# Tuning a minibinder against a Moorena SPOR domain-containing protein

The target is a SPOR domain-containing protein from Moorena, possibly just one domain of it. The site lies mostly on its strands, where hydrophobic side chains sit among positively charged ones.

Target sequence: MSYSQRLYPWALIRLLPKMQRMVVRRFRNRSDAEGHLQALKRLMPDEKFIIIFDLPDPMEGESTDDESTDEES

Starting binder, a helical design of 80 residues: NPNVKFFANVFAWLAMEGDLEPVKAIFEVIKESGDEEAFKVALKAIKRVLEYLKNRKDPGSKEVYKLLKEYKEELKKELQ

Computed backbone of the complex, before any changes:
Amino acid sequence: MSYSQRLYPWALIRLLPKMQRMVVRRFRNRSDAEGHLQALKRLMPDEKFIIIFDLPDPMEGESTDDESTDEES
Amino acid sequence: NPNVKFFANVFAWLAMEGDLEPVKAIFEVIKESGDEEAFKVALKAIKRVLEYLKNRKDPGSKEVYKLLKEYKEELKKELQ
């Protein structure tokens, strides 16, 4: 499980030919991702961008049965 | 092709939210790929999303519903 995916689950994705994709940047909040998306659309109007809520599969990258995160305040 | 699953899942999710512009963008990428597996998976996703959207009244859902009906016919022709 990627540390950055847990903290920054909103992914701004650039769509590429042949169904490829590229993560442009991750954000903690959807509103920040939207702001960045609008800036990118102005700079690169011919490119395709989307925003998704992208958390890893619960079993992805985990080979142990320890599912708990240390939630210390 | 693991990309097919990703694109189909995101396509369906954004369509169910009634978000018209990213749905168009993803469909263009799928269509331009020429990937017959992707067309079949997308068609299945469209059929499910149409059922989900059919009774929704908000403008975004209505716009996506209309668009997906058109996309459904396009994919059916491609798969003949």
């Amino acid at each position: 499980m990627s540390y950055s995916q847990r903290l920054y689950p909103w992914a701004l994705i650039r769509l590429l030919p042949k169904m490829q994709r590229m993560v442009v940047r991750r954000f903690r909040n959807r509103s920040d991702a939207e702001g960045h998306l609008q800036a990118l659309k102005r700079l690169m109007p011919d490119e395709k961008f989307i925003i998704i809520f992208d958390l890893p599969d619960p079993m992805e990258g985990e080979s142990t049965d320890d599912e708990s995160t240390d939630e210390e305040s | 092709n693991p990309n097919v699953k990703f694109f189909a899942n995101v396509f369906a999710w954004l369509a169910m939210e009634g978000d018209l512009e990213p749905v168009k963008a993803i469909f263009e990428v799928i269509k331009e790929s020429g990937d017959e597996e992707a067309f079949k998976v997308a068609l299945k996703a469209i059929k499910r999303v149409l059922e989900y959207l059919k009774n929704r009244k908000d403008p975004g859902s209505k716009e996506v519903y209309k668009l997906l009906k058109e996309y459904k016919e396009e994919l059916k022709k491609e798969l003949q």

All structures and binding changes here are computed predictions, not measurements. Every mutation is in the binder, and each mutant is built from, and compared with, the best design so far.

## 1. Phe6→Trp and Pro22→Ala

Phe6, in the binder's first helix, touches target Arg21 and Ile52, while Pro22, in its second, rests on target Ile50. What do a larger ring and an alanine do?

The mutant scores far above the start, and both mutations carry forward. Trp6 keeps only Arg21, and Ala22 stays on Ile50. Binder Ile26 gains target Leu15, but binder Val10 and Trp13 lose contacts. These changes do not readily explain the gain, and neither mutation can be credited alone.

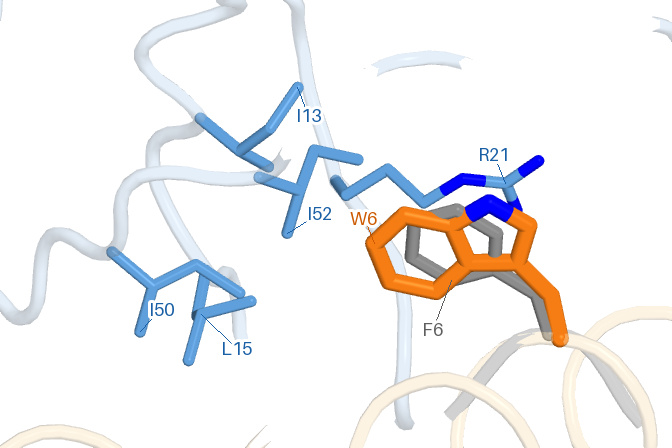
Phe6→Trp near target Arg21 and Ile52, with the old binder laid onto the new pose (old side chain gray, new orange, target residues blue). These views use one predicted model apiece and draw its polar contacts as dashes; the discussion ignores those that don't recur across predictions.

## 2. Trp6→Leu and Glu17→Arg

Trp6 lies against target Arg21, and Glu17, farther along the first helix, currently has no steady partner. How does shrinking one and reversing the other's charge turn out?

Binding is predicted to be weaker. Leu6 still touches Arg21, but Arg17 brings a positive charge close to target Arg30. Repulsion there, or leucine's smaller surface, may be responsible.

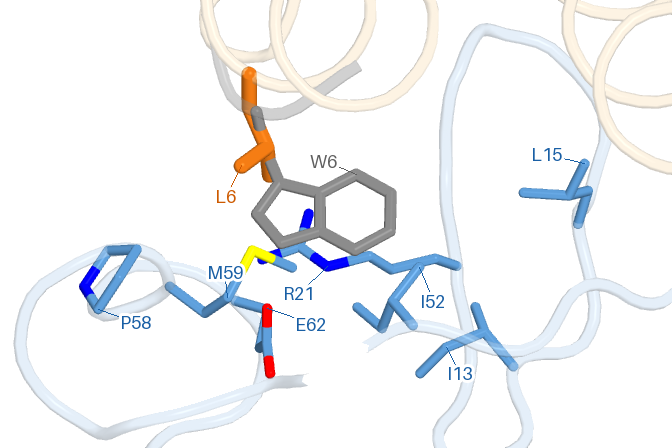
Trp6→Leu near target Ile13, Leu15 and Arg21.

## 3. Asn3→Val and Ile30→Val

Asn3, early in the first helix, touches target Met19 and hydrogen-bonds to target Arg21. Ile30, in the second helix, only grazes Met19. What happens with valine at both positions?

This mutant scores far below the best design so far. Val30 settles against Met19, but Val3 hardly reaches the target. The binder shifts, and its Phe7 loses target Leu15 and Gln20. Valine's side chain cannot hydrogen-bond, so position 3 may have lost a polar anchor.

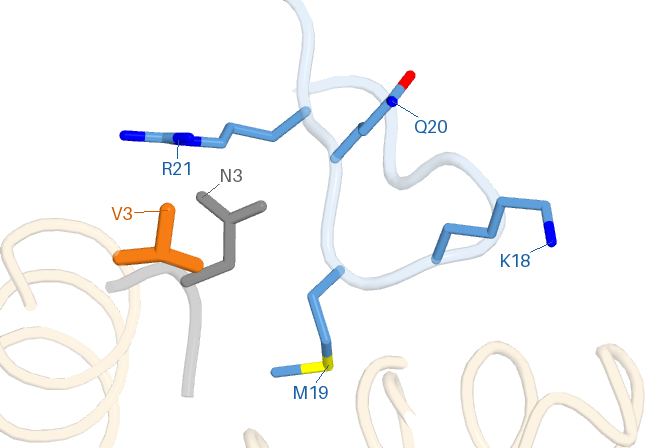
Asn3→Val beside target Met19 and Arg21.

## 4. Asn1→Glu and Ala22→Arg

Asn1, at the binder's tip, brushes target Met19, and Ala22 sits on target Ile50. What follows from charging both?

Predicted binding is much weaker. No reliable pose emerges, so the new contacts are unknown. A long, charged arginine plausibly fits poorly against hydrophobic Ile50, although Glu1 could contribute.

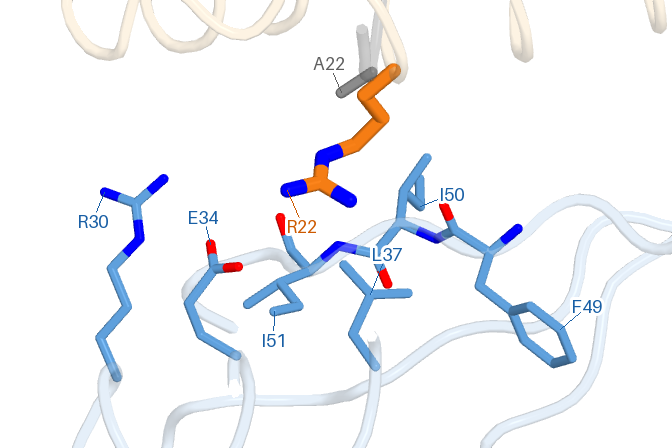
Ala22→Arg near target Phe49 and Ile50, with the mutant laid onto the earlier design's pose.

## 5. Phe7→Tyr and Ala25→Leu

Phe7, in the first helix, contacts target Leu15, Met19, Gln20 and Arg21. Ala25, in the second, touches target Lys48. What do an added hydroxyl and a longer side chain bring?

The mutant is predicted to bind more tightly and becomes the best design so far. Tyr7 gives up Arg21, keeps the other three and hydrogen-bonds to the backbone of Gln20. Leu25 stays on Lys48, and binder Trp6 now reaches target Ile13 and Leu15. The new bond and added hydrophobic contact may both help.

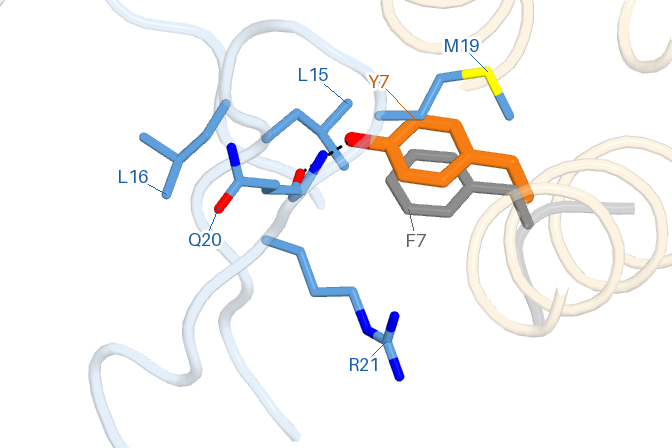
Phe7→Tyr among target Leu15, Met19 and Gln20.

## 6. Asn3→Arg and Glu28→Thr

Asn3 touches target Met19 and bonds to target Arg21, while Glu28, in the second helix, leans on target Lys48. How do arginine and threonine compare?

The score is about level, and neither is kept. Arg3 touches Met19 and target Gln20 and hydrogen-bonds to the backbone of target Lys18, perhaps making up for the lost bond. Thr28 still meets Lys48, suggesting that a negative charge is optional there.

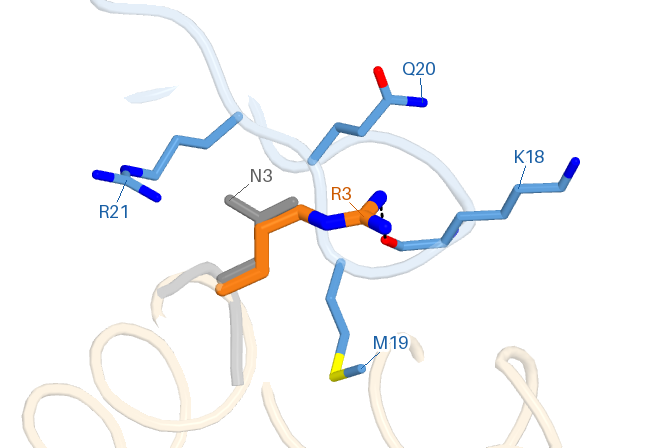
Asn3→Arg beside target Lys18, Met19 and Gln20.

## 7. Trp6→Phe and Tyr7→Trp

Trp6 covers target Ile13, Leu15 and Arg21, and Tyr7 bonds to the backbone of target Gln20. What if the larger ring moves from position 6 to 7?

The mutant is predicted to bind far more weakly. Phe6 trades Ile13 and Leu15 for target Ile52. Trp7 leaves Gln20, reaches Arg21 and target Ile50, and bonds to the backbone of target Met19 instead. These neighboring spots seem to suit different ring shapes, though either mutation could dominate.

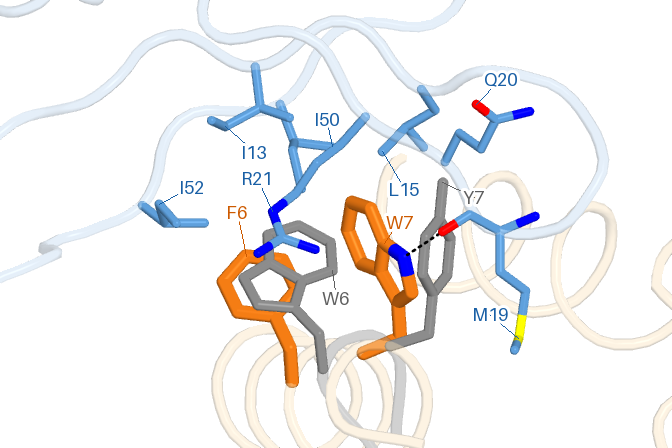
Tyr7→Trp and Trp6→Phe near target Ile13, Leu15, Met19, Gln20 and Arg21.

## 8. Trp13→Tyr and Leu25→Tyr

Trp13, in the first helix, makes only glancing contact with target Phe53, and Leu25 rests on target Lys48. How does a pair of tyrosines fare?

It scores far below the best design so far. Tyr13 meets target Ile52 and Phe53, bonding to the latter's backbone, and Tyr25 adds target Leu15. However, the binder shifts, parting its Ile26 from target Ile50 and its Val29 from Leu15. The new contacts may come at the expense of the overall fit.

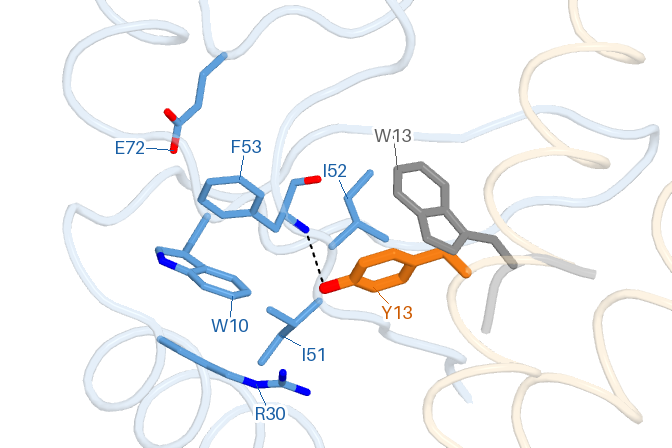
Trp13→Tyr beside target Ile52 and Phe53.

## 9. Tyr7→Arg and Glu28→Arg

Tyr7 nestles among target Leu15, Met19 and Gln20, and Glu28 lies beside target Lys48. What is the effect of two arginines?

The score falls far below that of the best design so far. No dependable pose is found. Likely causes are the loss of a well-seated ring and added positive charge near target Arg21 and Lys48.

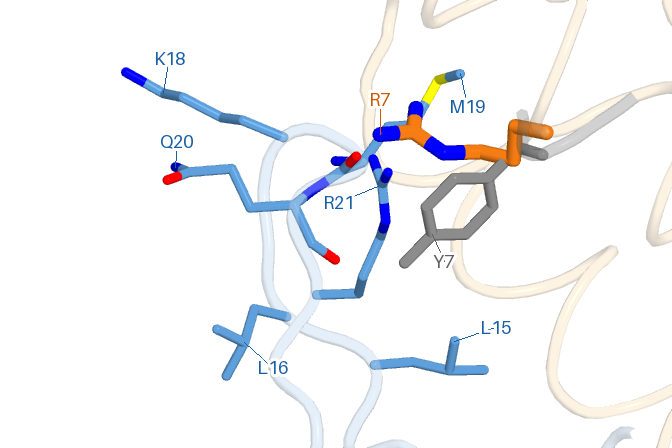
Tyr7→Arg near target Leu15, Met19 and Gln20, with the mutant laid onto the earlier design's pose.

## 10. Trp13→Gln and Leu14→Val

Trp13 skims target Phe53, and its neighbor Leu14 hardly touches target Ile50, Ile51 and Ile52. What comes of making both smaller?

Tighter binding is predicted, and both mutations are kept. Gln13 lies against Phe53 and hydrogen-bonds to its backbone, while Val14 remains marginal. Binder Glu17 and Asp19 form salt bridges with target Arg30. Tyr13 made a backbone bond to Phe53 too, so the advantage may lie in making it with less bulk.

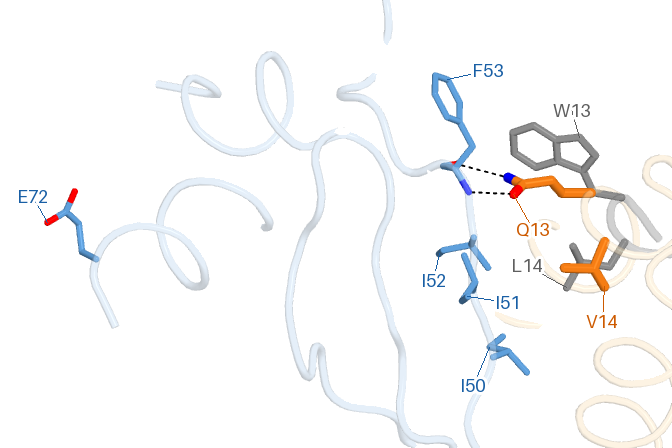
Trp13→Gln and Leu14→Val along target Ile50 to Phe53.

## 11. Tyr7→Phe and Leu25→Met

Tyr7 bonds to the backbone of target Gln20, and Leu25 now spans target Lys48 and Ile50. Do these conservative swaps matter?

The mutant scores below the best design so far. Phe7 keeps tyrosine's neighbors and adds target Arg21, but cannot make the bond. Met25 exchanges Ile50 for target Phe49. This supports a role for the hydroxyl, though position 25 has again changed alongside it.

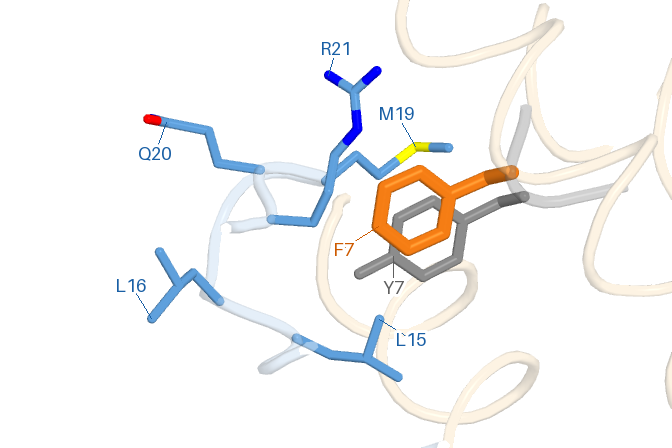
Tyr7→Phe among target Leu15, Met19, Gln20 and Arg21.

## 12. Trp6→Phe and Gln13→Trp

Trp6 contacts target Ile13, Leu15 and Arg21, and Gln13 bonds to the backbone of target Phe53. What does restoring both starting residues do?

The result is weaker predicted binding. Phe6 again exchanges Ile13 and Leu15 for target Ile52. Trp13 touches target Trp10, Ile52 and Phe53 but lacks the hydrogen bond, and binder Asp19 loses its salt bridge. The extra ring contacts apparently do not offset these losses.

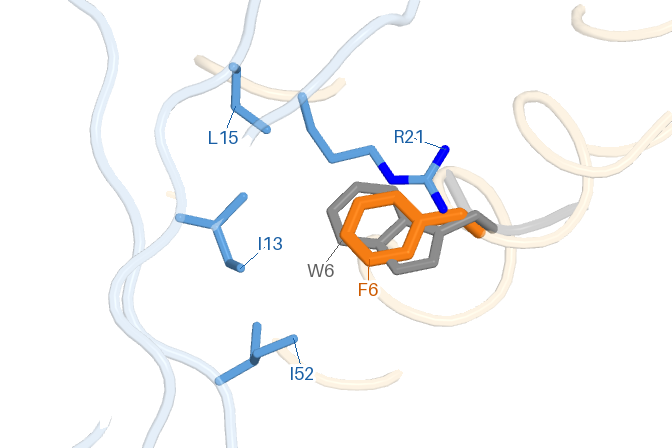
Trp6→Phe near target Ile13, Leu15, Arg21 and Ile52.

## 13. Asp19→Tyr and Glu28→Phe

Asp19, in the loop between the first two helices, forms a salt bridge with target Arg30, and Glu28 touches target Lys48. What if rings replace both acids?

Predicted binding is essentially unchanged, so the acids stay. Tyr19 only brushes Arg30, and Phe28 lies against Lys48. The lost bridge may be dispensable while binder Glu17 still pairs with Arg30.

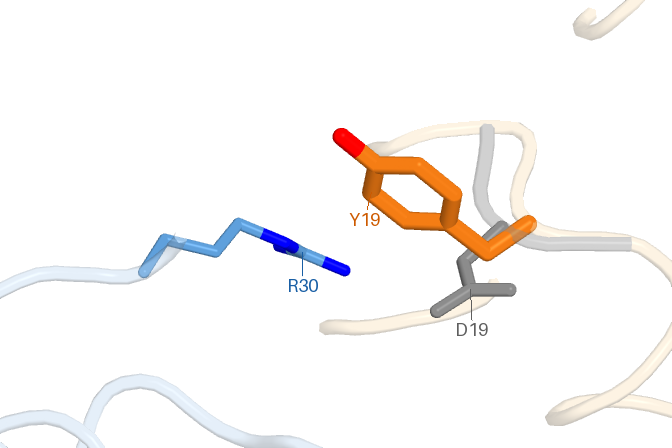
Asp19→Tyr beside target Arg30.

## 14. Asn3→His and Leu25→Tyr

Asn3 engages target Met19 and Arg21, while Leu25 covers target Lys48 and Ile50. How do histidine and tyrosine perform here?

The two designs score about the same, and the earlier one is retained. Both new residues reproduce the old contacts, including the hydrogen bond to Arg21. Tolerance of Tyr25 here points toward Tyr13, or the combination, as the trouble in mutant 8.

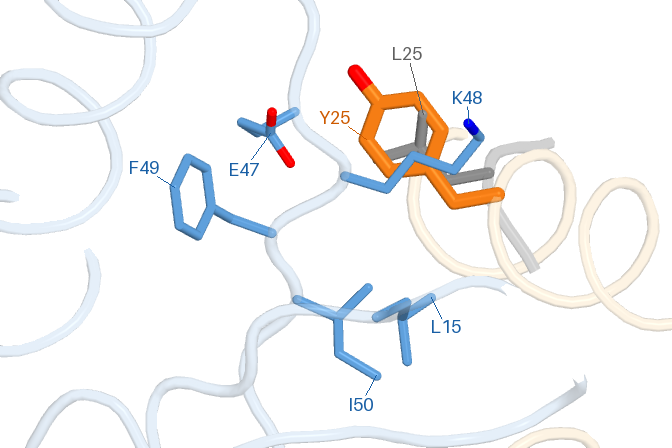
Leu25→Tyr near target Lys48 and Ile50.

## 15. Glu17→Asp and Ile26→Val

Glu17 pairs with target Arg30, and Ile26, in the second helix, presses on target Ile50. What does trimming a carbon from each do?

It leaves predicted binding about where it was, and neither mutation is adopted. Val26 still reaches Ile50, while Asp17 has no steady partner. Binder Asp19 keeps its bridge, again suggesting that one acid on Arg30 may suffice.

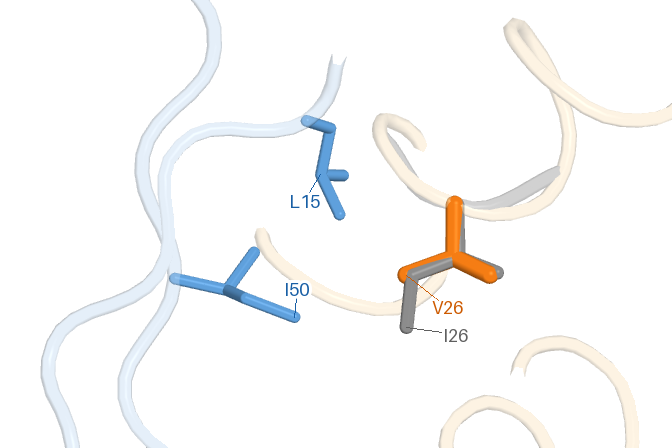
Ile26→Val near target Leu15 and Ile50.

## 16. Trp6→Arg and Asp19→Tyr

Trp6 spans target Ile13, Leu15 and Arg21, and Asp19 pairs with target Arg30. How does the binder do with arginine and tyrosine in their places?

It is predicted to bind more weakly. Arg6 loses both hydrophobic partners and sits against the like-charged Arg21, which loses its bond to binder Asn3. Tyr19 bonds to the backbone of target Ile51, but both bridges to Arg30 vanish. Since Tyr19 was tolerated in mutant 13, Arg6 is the likelier cause.

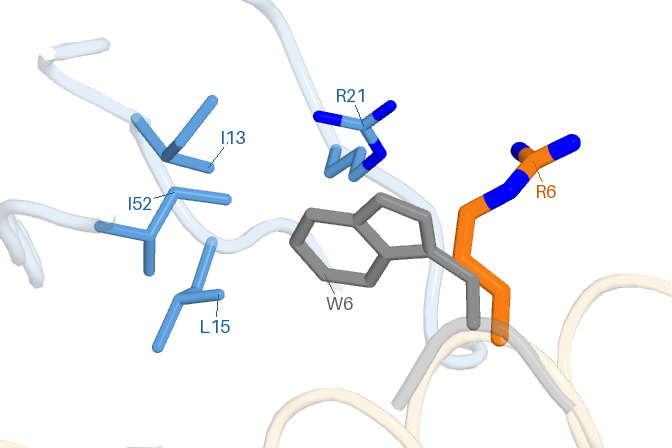
Trp6→Arg near target Ile13, Leu15 and Arg21.

## 17. Leu25→Ala and Ile26→Phe

Leu25 and Ile26 both contact target Ile50, with Leu25 also on target Lys48. What happens when bulk moves from one to the other?

The mutant scores far below the best design so far. Ala25 keeps only Lys48, Phe26 touches Ile50 and target Leu15, and binder Glu17 loses its salt bridge. Position 25 may be left underfilled, or the ring may crowd position 26.

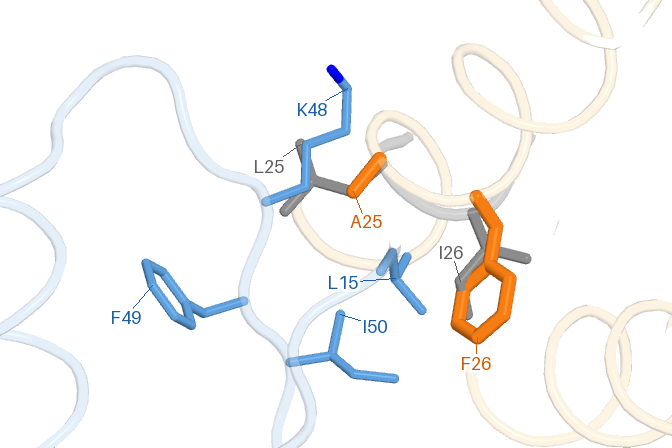
Leu25→Ala and Ile26→Phe near target Leu15, Lys48 and Ile50.

## What this target wants from a binder

The best design overall is mutant 10, which scores far above the start and has a confidently predicted interface. It carries Phe6→Trp, Phe7→Tyr, Trp13→Gln, Leu14→Val, Pro22→Ala and Ala25→Leu.

Final sequence: NPNVKWYANVFAQVAMEGDLEAVKLIFEVIKESGDEEAFKVALKAIKRVLEYLKNRKDPGSKEVYKLLKEYKEELKKELQ

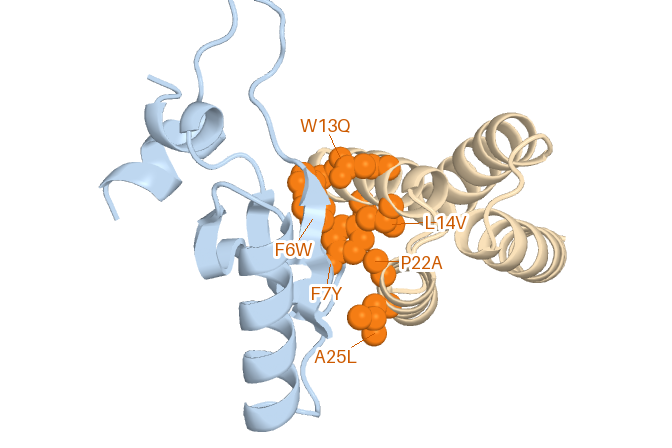
The final complex, with the target pale blue, the binder pale orange and side chains that differ from the start as orange spheres.

Because mutations came in pairs, preferences at single positions are inferences. In the binder's first helix, the predictions favor tryptophan at 6, across target Ile13, Leu15 and Arg21, and tyrosine at 7, against target Leu15 and Met19 and bonded to the backbone of target Gln20. They also favor a hydrogen-bonding side chain at 3, and glutamine at 13, paired with valine at 14, to meet the backbone of target Phe53.

In the second helix, they favor alanine at 22, leucine or tyrosine at 25, and isoleucine or valine at 26, all covering target Ile50. Position 28 accepts glutamate, threonine or phenylalanine, and at least one acid at 17 or 19 seems useful opposite target Arg30.

The predictions argue against arginine at binder positions 6, 7, 17, 22 and 28, valine at 3, and rings at 13 or 26, especially where added contacts disturb the existing fit.